# Redesigning an antibody Fv against a filamentous hemagglutinin family protein

The target is a filamentous hemagglutinin family outer membrane protein from Pseudomonadota.

Target sequence: MLKRLGDGFYEQRLIREQVVALTGQRYLDGYSNDEEQFKALMDAGIAFGKQYNLTPGVALTAEQMALLTGDIVWLVNTTVTLPDGSTQTVQVPQVYARVKTR

Starting antibody, heavy then light variable domain, each numbered sequentially: VH: EVQLVESGGGLVQPGGSLRLSCAASGFDVLINPIHWVRKAPGKGLEWVARILPLVPTTRYADSVKGRFTISADTSKNTAYLQMNSLRAEDTAVYYCSREDLETDEPFDYWGQGTLVTVSS VL: DIQMTQSPSSLSASVGDRVTITCRASQDIDNYLAWYQEKPGKAPKLLIYSASSLQSGVPSRFSGSRSGTDFTLTISSLQPEDFATYYCQQDYRAPLTFGQGTKVEIK

The two are predicted to dock like this:
Amino acid sequence: MLKRLGDGFYEQRLIREQVVALTGQRYLDGYSNDEEQFKALMDAGIAFGKQYNLTPGVALTAEQMALLTGDIVWLVNTTVTLPDGSTQTVQVPQVYARVKTR
Amino acid sequence: EVQLVESGGGLVQPGGSLRLSCAASGFDVLINPIHWVRKAPGKGLEWVARILPLVPTTRYADSVKGRFTISADTSKNTAYLQMNSLRAEDTAVYYCSREDLETDEPFDYWGQGTLVTVSS
Amino acid sequence: DIQMTQSPSSLSASVGDRVTITCRASQDIDNYLAWYQEKPGKAPKLLIYSASSLQSGVPSRFSGSRSGTDFTLTISSLQPEDFATYYCQQDYRAPLTFGQGTKVEIK
Repeated sequence: MLKRLGDGFYEQRLIREQVVALTGQRYLDGYSNDEEQFKALMDAGIAFGKQYNLTPGVALTAEQMALLTGDIVWLVNTTVTLPDGSTQTVQVPQVYARVKTR
Repeated sequence: EVQLVESGGGLVQPGGSLRLSCAASGFDVLINPIHWVRKAPGKGLEWVARILPLVPTTRYADSVKGRFTISADTSKNTAYLQMNSLRAEDTAVYYCSREDLETDEPFDYWGQGTLVTVSS
Repeated sequence: DIQMTQSPSSLSASVGDRVTITCRASQDIDNYLAWYQEKPGKAPKLLIYSASSLQSGVPSRFSGSRSGTDFTLTISSLQPEDFATYYCQQDYRAPLTFGQGTKVEIK
């Protein structure tokens, strides 16, 4: 069973969490708030997925990451264990940083 | 009701190891970051480490990088701080605290702390 | 790293006094500033987040404000239970950092 987290605010913070982990800063260059960053990266992820006909919910491979020309967010199906010991699959937004093409 | 309970503190010699536990209830550790914050005798509060298991992500203060490891067992709703290569300056009361990622509230709930004493 | 400088380091005040504590960030942190109260033998307690938002259950005599990189915690009429140490903390950029603390003592 596939689920999305929250109503978007939590997802914005999950994205920011990863940007801070990658860069030490709340926002990638060009963004000034959570909503701006979320929309731009999600839109870029949708475009990237369509361009390369990627499988929804499947994490990018190293080969796919090498195709990036900009930063994106991609929804990845993640199986988690709950406190009662049961498992659930949720869609987690994952930040992928571009690899510049020379 | 949100609660955080630390345990595992004690007296340890320099160079030794200790594992702290942060048992959480009333919220899911999987989706809310857990932090460790310490207060050394005669000093202020110092942030130590952060975990968000869902992604996952972890972060550490420079003073503890390479020596401390934060982890979580989501099936037990518990976070851990493994402290290795302990030094006298690590002596402190260690608190775990919650960040509410949904509301963007930092450290809205704290445990009562567990004392770690590093002394020869 | 972002340094948070509190002033004063300590102050003496009487019940009913208006108390003001200042915290300065070494660089822009937007409104990502929180205030905590610490009493001996007890865990810190969140008072203010996002510079000026009052945490649920915190008395309205506590308020926070921002002017650029200068942040202020105000207690409008000090009560006996308010004698404690207060910390500011930035959550703008890693690593998270606290001010050195301000001890509020009985005069």

No laboratory measurements were used here; the structures and every effect on binding are computational predictions.

## 1. Heavy Thr57 and Asp104, light Arg93

The first variant put glycine in place of heavy Thr57, asparagine in place of heavy Asp104 and tyrosine in place of light Arg93. Heavy Thr57 hydrogen-bonded to target Glu17, heavy Asp104 formed salt bridges with target Arg13 and Arg16, and light Arg93 packed against target Gln25.

Once this variant was considered, binding was expected to decrease greatly relative to the starting design, which stayed the incumbent. The model settled on no reliable placement, so new contacts could not be read. Asparagine carries no charge to offer two arginines, a likely contributor.

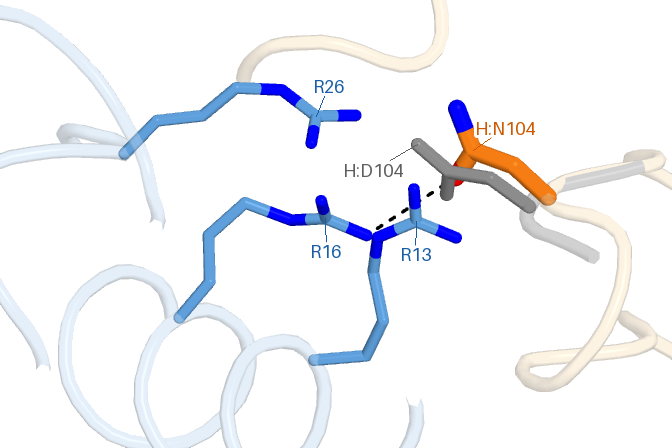
Asparagine in place of heavy Asp104, near target Arg13, Arg16 and Arg26, with the old side chain gray, the new one orange and target residues blue. Each close-up shows one of several predicted models, with close polar atoms joined by dashes; the text follows the consensus of the predictions, so the two can differ.

## 2. Heavy Glu102 and Asp104, light Tyr32

Next came aspartate in place of heavy Glu102, leucine in place of heavy Asp104 and tryptophan in place of light Tyr32. Heavy Glu102 sat near target Asp7, a like charge, while light Tyr32 packed on target Arg26.

The predicted binding call for this trio was a large loss, and the incumbent stood. Again no trustworthy pose emerged. Leucine, like asparagine before it, cannot replace the charge of heavy Asp104, which may be part of the reason.

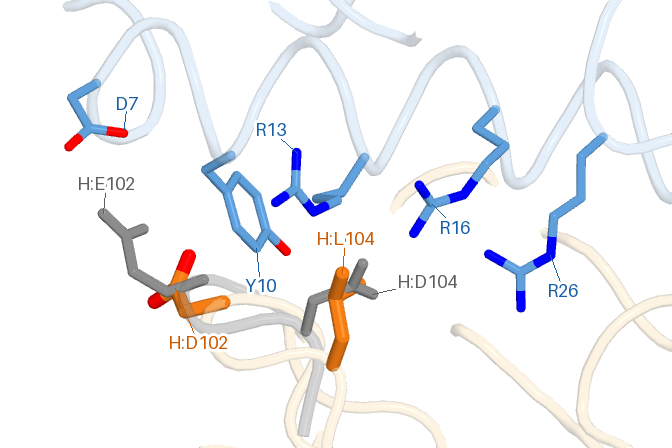
Leucine in place of heavy Asp104 and aspartate in place of heavy Glu102, near target Asp7, Tyr10, Arg13, Arg16 and Arg26.

## 3. Heavy Leu101, light Tyr32 and Arg93

This variant carried valine in place of heavy Leu101, aspartate in place of light Tyr32 and serine in place of light Arg93. Heavy Leu101 packed on target Tyr10 and Arg13; the light-chain pair touched target Arg26 and Gln25.

Curator note: with these mutations in place, the binder was predicted to bind the target worse, and the incumbent was kept. Heavy Val101 held only Tyr10, and neither new light-chain residue made a steady contact. Smaller side chains probably covered less of the target, though the three effects cannot be separated.

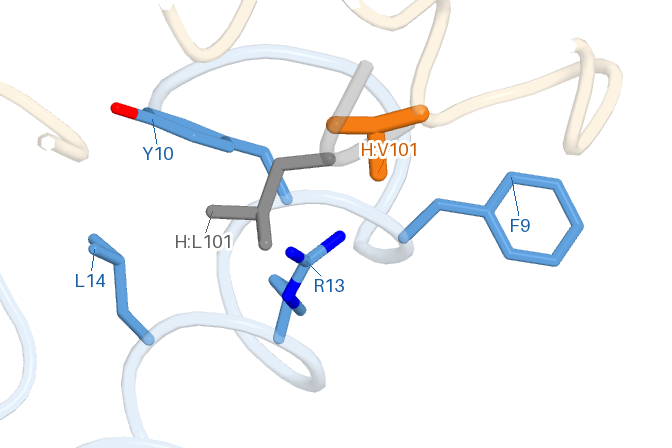
Valine in place of heavy Leu101, near target Phe9, Tyr10, Arg13 and Leu14.

## 4. Heavy Asn32, light Ala94

Here aspartate went in place of heavy Asn32 and serine in place of light Ala94. Heavy Asn32 had no steady target contact, and light Ala94 only grazed target Val20 and Gly24.

With both mutations, binding was expected to increase relative to the incumbent, so both were carried forward. Heavy Asp32 formed a salt bridge with target Arg4, and light Ser94 shared a backbone hydrogen bond with Gly24. The new pairing of opposite charges plausibly helped, but the pair was not tested separately.

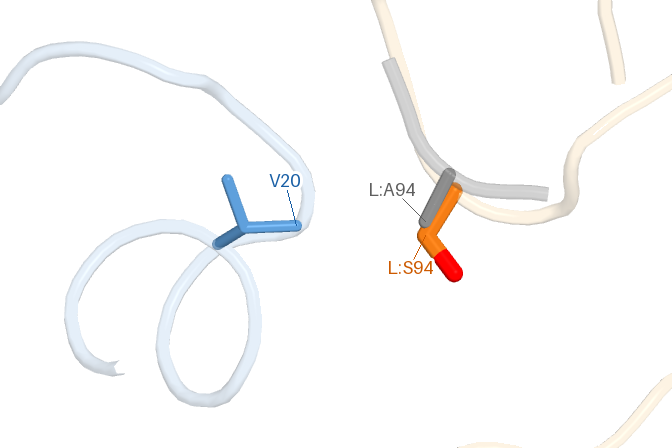
Serine in place of light Ala94, near target Val20.

## 5. Heavy Ile31, Pro106 and Phe107

Glycine replaced heavy Ile31, isoleucine replaced heavy Pro106 and leucine replaced heavy Phe107. Heavy Ile31 packed on target Arg4, and its backbone hydrogen-bonded to target Tyr10; the other two made no steady target contact.

The predicted binding call was no change, and the incumbent was retained. Heavy Gly31 kept the backbone bond to Tyr10 without the side-chain packing, while positions 106 and 107 remained out of contact. The preserved backbone bond may explain why so little was lost.

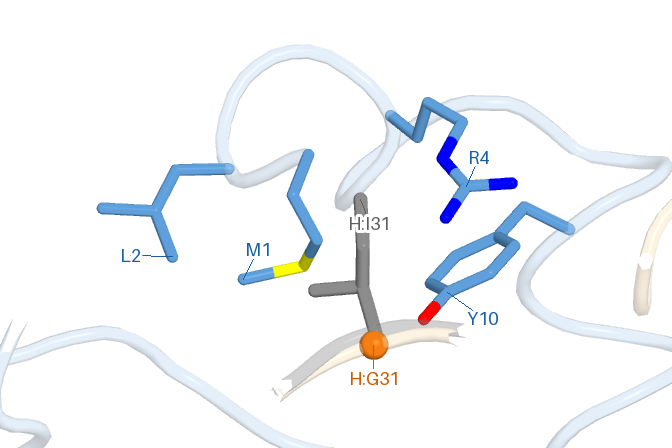
Glycine in place of heavy Ile31, near target Met1, Leu2, Arg4 and Tyr10.

## 6. Heavy Asp100, Glu102 and Asp104

Three acids changed together: valine in place of heavy Asp100, tryptophan in place of heavy Glu102 and phenylalanine in place of heavy Asp104. In the incumbent, heavy Asp100 and Glu102 both paired with target Arg4, and heavy Asp104 with Arg13 and Arg16.

Curator note: with all three in place, the binder was predicted to bind the target far worse, so none was kept. Heavy Trp102 packed on Arg4 and Tyr10, and heavy Phe104 on Arg13, but the salt bridges had gone. Packing probably did not repay the lost charge.

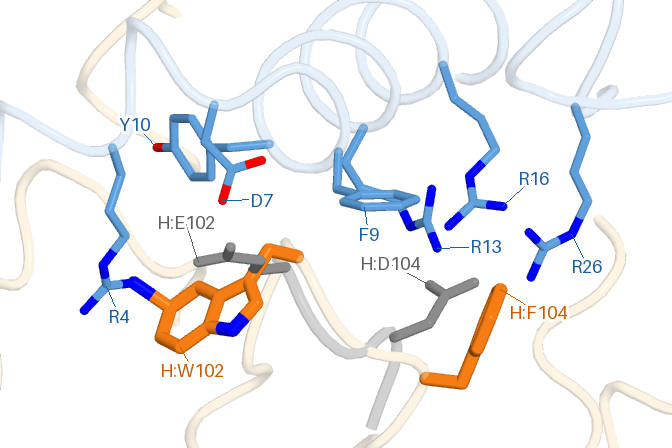
Tryptophan in place of heavy Glu102 and phenylalanine in place of heavy Asp104, near target Arg4, Asp7, Tyr10, Arg13, Arg16 and Arg26.

## 7. Heavy Ile31 and Asp32, light Tyr92

Arginine took the place of heavy Ile31, serine that of heavy Asp32 and leucine that of light Tyr92. Heavy Ile31 and Asp32 both engaged target Arg4, the latter by a salt bridge; light Tyr92 packed on target Arg26.

Binding was expected to fall sharply relative to the incumbent, which remained in place. The model found no dependable pose. Adding a positive charge near Arg4 while removing a negative one would likely cause repulsion.

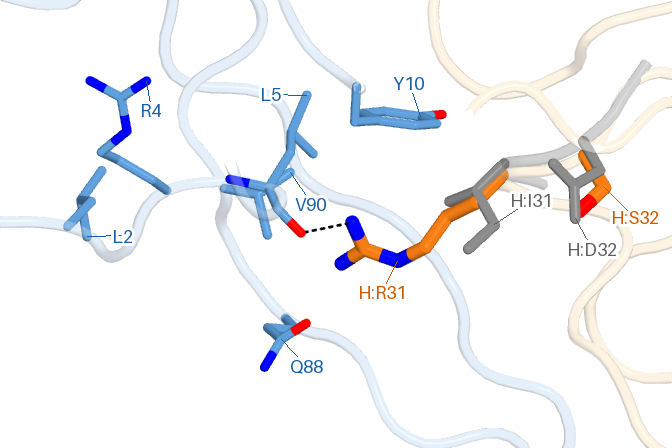
Arginine in place of heavy Ile31 and serine in place of heavy Asp32, near target Leu2, Arg4, Leu5, Tyr10, Gln88 and Val90.

## 8. Heavy Asp28 and Thr57

This variant had tryptophan in place of heavy Asp28 and phenylalanine in place of heavy Thr57. Heavy Asp28 packed on target Pro83, while heavy Thr57 hydrogen-bonded to target Glu17 and packed on Ala21.

The predicted binding call was a loss, and the incumbent stayed. Heavy Trp28 gained packing on Met1, Leu2 and Leu82 as well as Pro83, but heavy Phe57 touched only Ala21. Phenylalanine's side chain cannot hydrogen-bond to Glu17, which may have outweighed the gain at position 28.

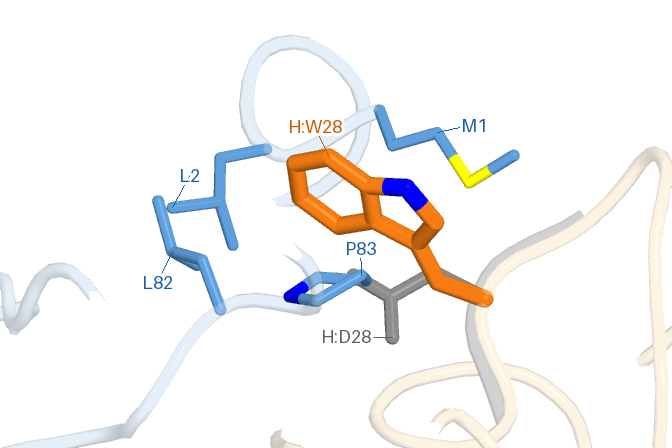
Tryptophan in place of heavy Asp28, near target Met1, Leu2, Leu82 and Pro83.

## 9. Heavy Leu54, Arg59 and Glu102

Tyrosine replaced heavy Leu54, phenylalanine replaced heavy Arg59 and tyrosine replaced heavy Glu102. Heavy Leu54 packed among target Leu5, Tyr10, Leu14 and Val92; heavy Arg59 paired with target Glu17, and heavy Glu102 with target Arg4.

Curator note: with this trio, the binder was predicted to bind the target far worse, and the incumbent held. No credible pose was available. Losing two charged partners is a reasonable suspect, though tyrosine at position 54 may also have contributed.

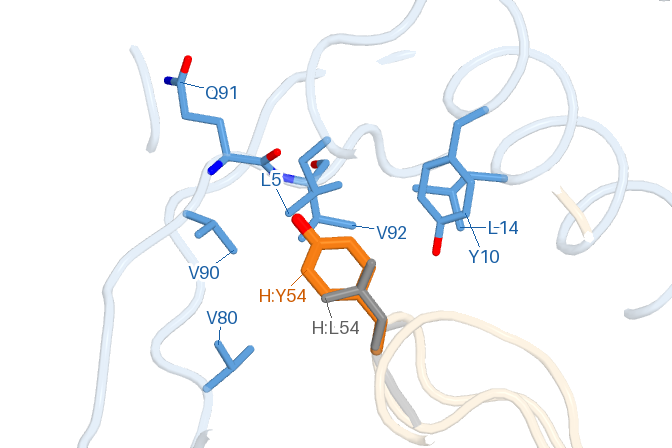
Tyrosine in place of heavy Leu54, laid onto the earlier design's pose, near target Leu5, Tyr10, Leu14, Val80, Val90 and Val92.

## 10. Heavy Ile31, Glu99 and Phe107

Glycine in place of heavy Ile31 and leucine in place of heavy Phe107 returned, now with alanine in place of heavy Glu99. Heavy Ile31 still packed on target Arg4; heavy Glu99 and Phe107 had no steady target contact.

Binding was expected to increase relative to the incumbent, and all three mutations were carried forward. The backbone of heavy Gly31 now hydrogen-bonded to both Arg4 and Tyr10, yet heavy Thr57 lost its contacts with Glu17. These mixed changes do not clearly explain the gain, and no single mutation can be credited.

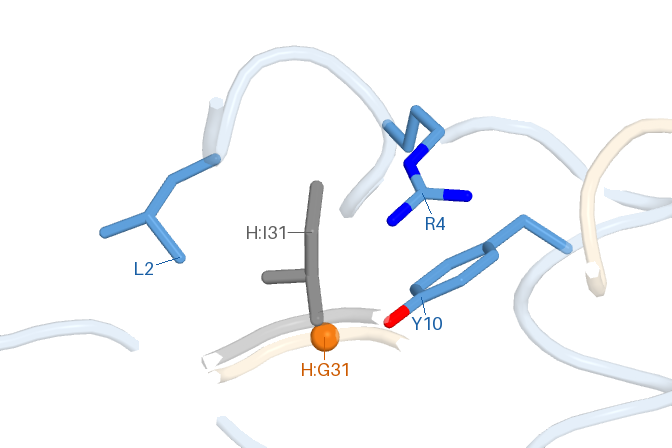
Glycine in place of heavy Ile31, near target Leu2, Arg4 and Tyr10.

## 11. Heavy Leu101, light Arg93

Valine again replaced heavy Leu101, this time with isoleucine in place of light Arg93. Heavy Leu101 packed on target Tyr10, Arg13 and Glu17, and light Arg93 hydrogen-bonded to target Gln25.

The predicted binding call was a large loss, leaving the incumbent unchanged. No reliable pose showed what replaced those contacts. Isoleucine has no polar side-chain group for Gln25, one possible factor beside the shortened heavy residue.

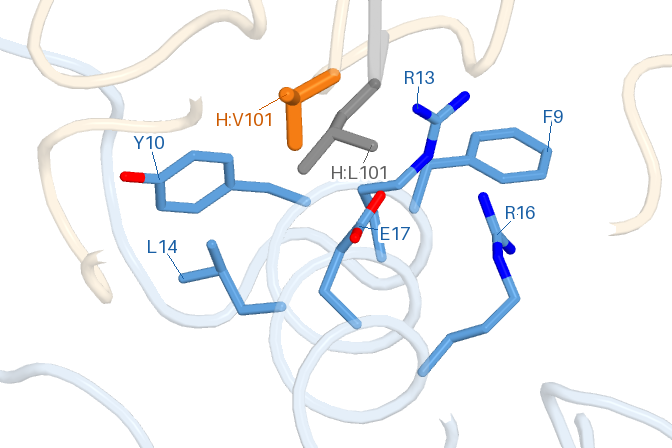
Valine in place of heavy Leu101, near target Phe9, Tyr10, Arg13, Leu14, Arg16 and Glu17.

## 12. Heavy Asp28 and Pro106, light Asp30

Methionine went in place of heavy Asp28, isoleucine in place of heavy Pro106 and serine in place of light Asp30. Heavy Asp28 packed on target Met1 and Pro83; the other two had no steady target contact.

Curator note: with these mutations, the binder was predicted to bind the target better, and all three were carried forward. Heavy Met28 kept the same two neighbors, and the other positions stayed out of contact. An apolar side chain plausibly suits that apolar patch better than an acid, though the trio was never split.

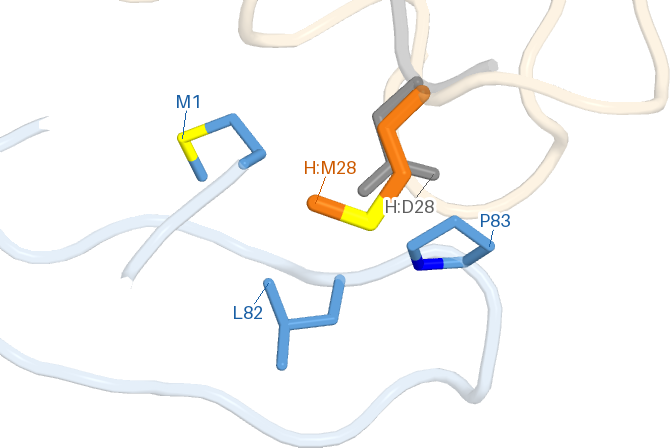
Methionine in place of heavy Asp28, near target Met1, Leu82 and Pro83.

## 13. Heavy Leu54 and Thr58, light Tyr32

Isoleucine took the place of heavy Leu54, serine that of heavy Thr58 and tryptophan that of light Tyr32. Heavy Leu54 packed on target Tyr10, Leu14 and Val92, heavy Thr58 brushed target Ala21, and light Tyr32 packed on target Arg26.

Binding was expected to stay level with the incumbent, which was kept. Heavy Ile54 packed on Leu5 and Val92, and light Trp32 still covered Arg26. Both swaps preserved the general character of the side chain, which may be why little changed.

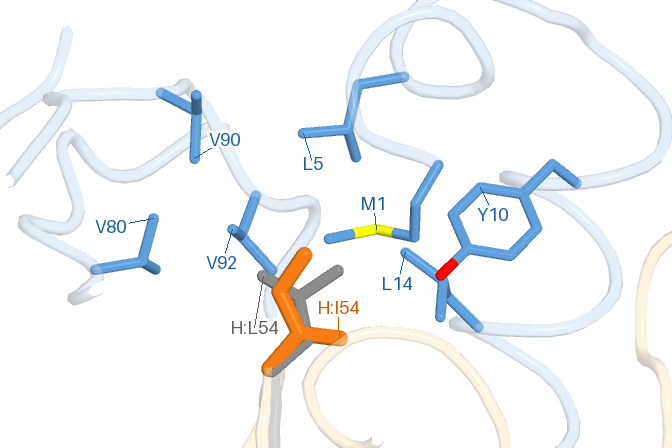
Isoleucine in place of heavy Leu54, near target Leu5, Tyr10, Leu14, Val80, Val90 and Val92.

## 14. Heavy Leu30 and Asp32

Arginine replaced heavy Leu30 and isoleucine replaced heavy Asp32. Heavy Leu30 packed on target Val80, and heavy Asp32 held its salt bridge with target Arg4.

The predicted binding call was a large loss, and the incumbent stood. No dependable pose was found. Placing a charge beside valine while removing Arg4's acidic partner likely hurt, but the shares are unknown.

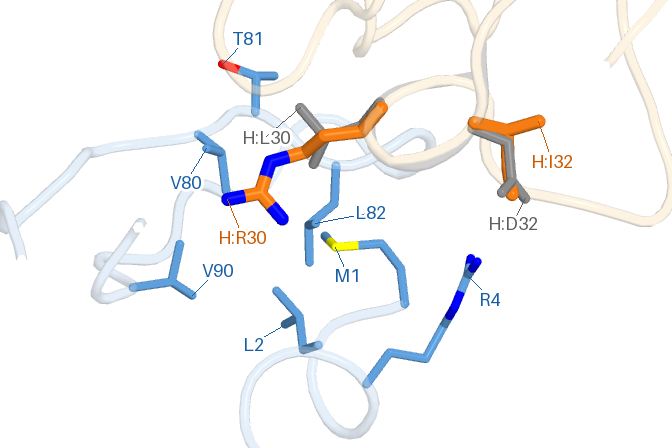
Arginine in place of heavy Leu30 and isoleucine in place of heavy Asp32, laid onto the earlier design's pose, near target Arg4, Val80, Leu82 and Val90.

## 15. Heavy Leu52, light Asp91

Valine went in place of heavy Leu52 and leucine in place of light Asp91. Heavy Leu52 packed on target Glu17; light Asp91 met target Arg26 through both a salt bridge and a backbone hydrogen bond.

Curator note: with both in place, the binder was predicted to bind the target worse, so neither was adopted. Heavy Val52 still packed on Glu17, while light Leu91 kept only the backbone bond. The missing charge pair is the likelier cause, though not an isolated one.

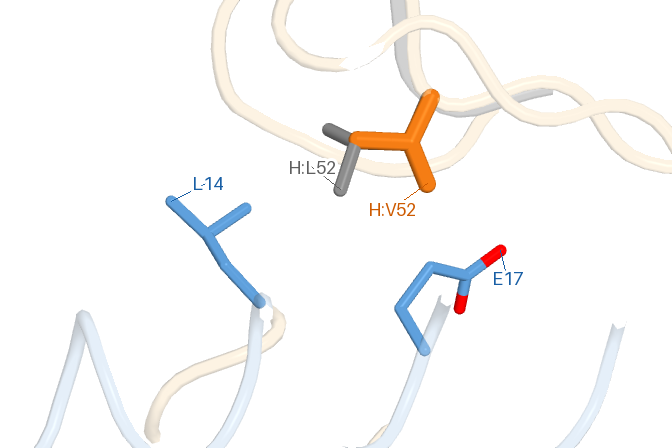
Valine in place of heavy Leu52, near target Leu14 and Glu17.

## 16. Heavy Asp32 and Pro33

Asparagine, the starting residue, returned in place of heavy Asp32, alongside phenylalanine in place of heavy Pro33. Heavy Asp32 paired with target Arg4, and heavy Pro33 only skimmed target Glu17.

Binding was expected to decrease greatly relative to the incumbent, which remained. Heavy Asn32 made no steady contact, heavy Phe33 packed on Glu17, and heavy Arg59 lost its salt bridge with Glu17. Fewer opposite-charge pairs probably weakened the interface.

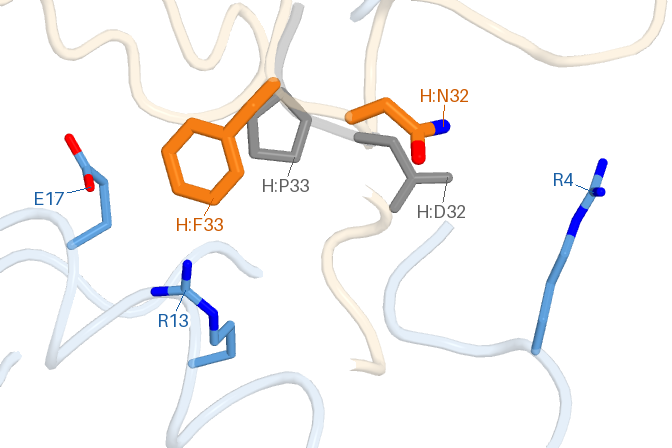
Phenylalanine in place of heavy Pro33 and asparagine in place of heavy Asp32, near target Arg4, Arg13 and Glu17.

## 17. Heavy Asp32 and Leu52, light Ser94

Methionine replaced heavy Asp32, glycine replaced heavy Leu52 and aspartate replaced light Ser94. These residues respectively paired with target Arg4, packed on target Glu17 and shared a backbone hydrogen bond with target Gly24.

The predicted binding call was a large loss, and the incumbent was unchanged. Heavy Met32 had no steady contact and heavy Gly52 scarcely reached Glu17, whereas light Asp94 kept its contacts with Gly24. The loss therefore more likely arose from the heavy chain.

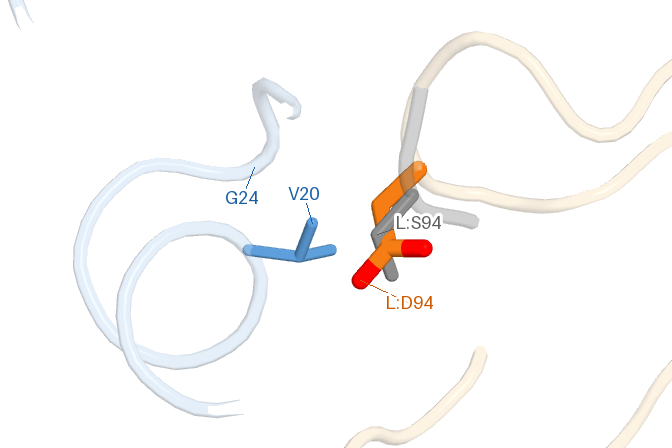
Aspartate in place of light Ser94, near target Val20 and Gly24.

## The overall best design

The best design was the variant from trial 12, predicted to bind far better than the starting antibody. It combined heavy Met28, Gly31, Asp32, Ala99, Ile106 and Leu107 with light Ser30 and Ser94.

Final antibody, heavy then light variable domain: VH: EVQLVESGGGLVQPGGSLRLSCAASGFMVLGDPIHWVRKAPGKGLEWVARILPLVPTTRYADSVKGRFTISADTSKNTAYLQMNSLRAEDTAVYYCSRADLETDEILDYWGQGTLVTVSS VL: DIQMTQSPSSLSASVGDRVTITCRASQDISNYLAWYQEKPGKAPKLLIYSASSLQSGVPSRFSGSRSGTDFTLTISSLQPEDFATYYCQQDYRSPLTFGQGTKVEIK

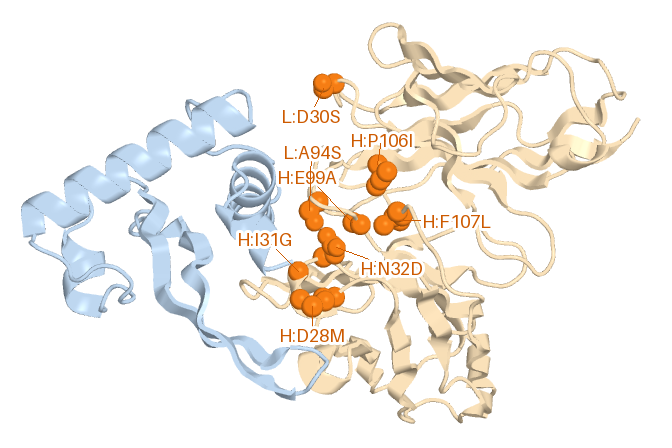
The whole final complex, with the target pale blue, the binder pale orange and side chains that differ from the start as orange spheres.

## What this target wants from a binder

The predictions favor acids facing the target's arginines. Heavy Asp32 and Glu102 pair with Arg4, heavy Asp104 with Arg16 and Arg26, and light Asp91 with Arg26. Every variant that replaced one of these acids was predicted to be worse, usually by a large margin, though always alongside other mutations. Even aspartate for heavy Glu102 appeared only in a losing combination.

Target Glu17 calls for the reverse: basic heavy Arg50 and Arg59, with heavy Thr57 supplying a hydrogen bond. Glycine and phenylalanine at position 57 both appeared in losing variants.

Apolar target surfaces favor apolar side chains: heavy Leu30 by Val80, and heavy Leu54 by Leu14 and Val92, where isoleucine was tolerated but tyrosine came with a large loss. Heavy Leu101 looks better left alone than shortened to valine. At heavy position 28, methionine came with a gain and tryptophan with a loss, each in company. Heavy position 31 accepts glycine, whose backbone still reaches Tyr10; arginine there, near Arg4, is best avoided.

On the light chain, the predictions favor an aromatic residue at position 32 and arginine at position 93, near Gln25. The benefits of heavy Ala99, Ile106 and Leu107 and light Ser30 remain unresolved, because none makes a steady target contact and none was tested alone.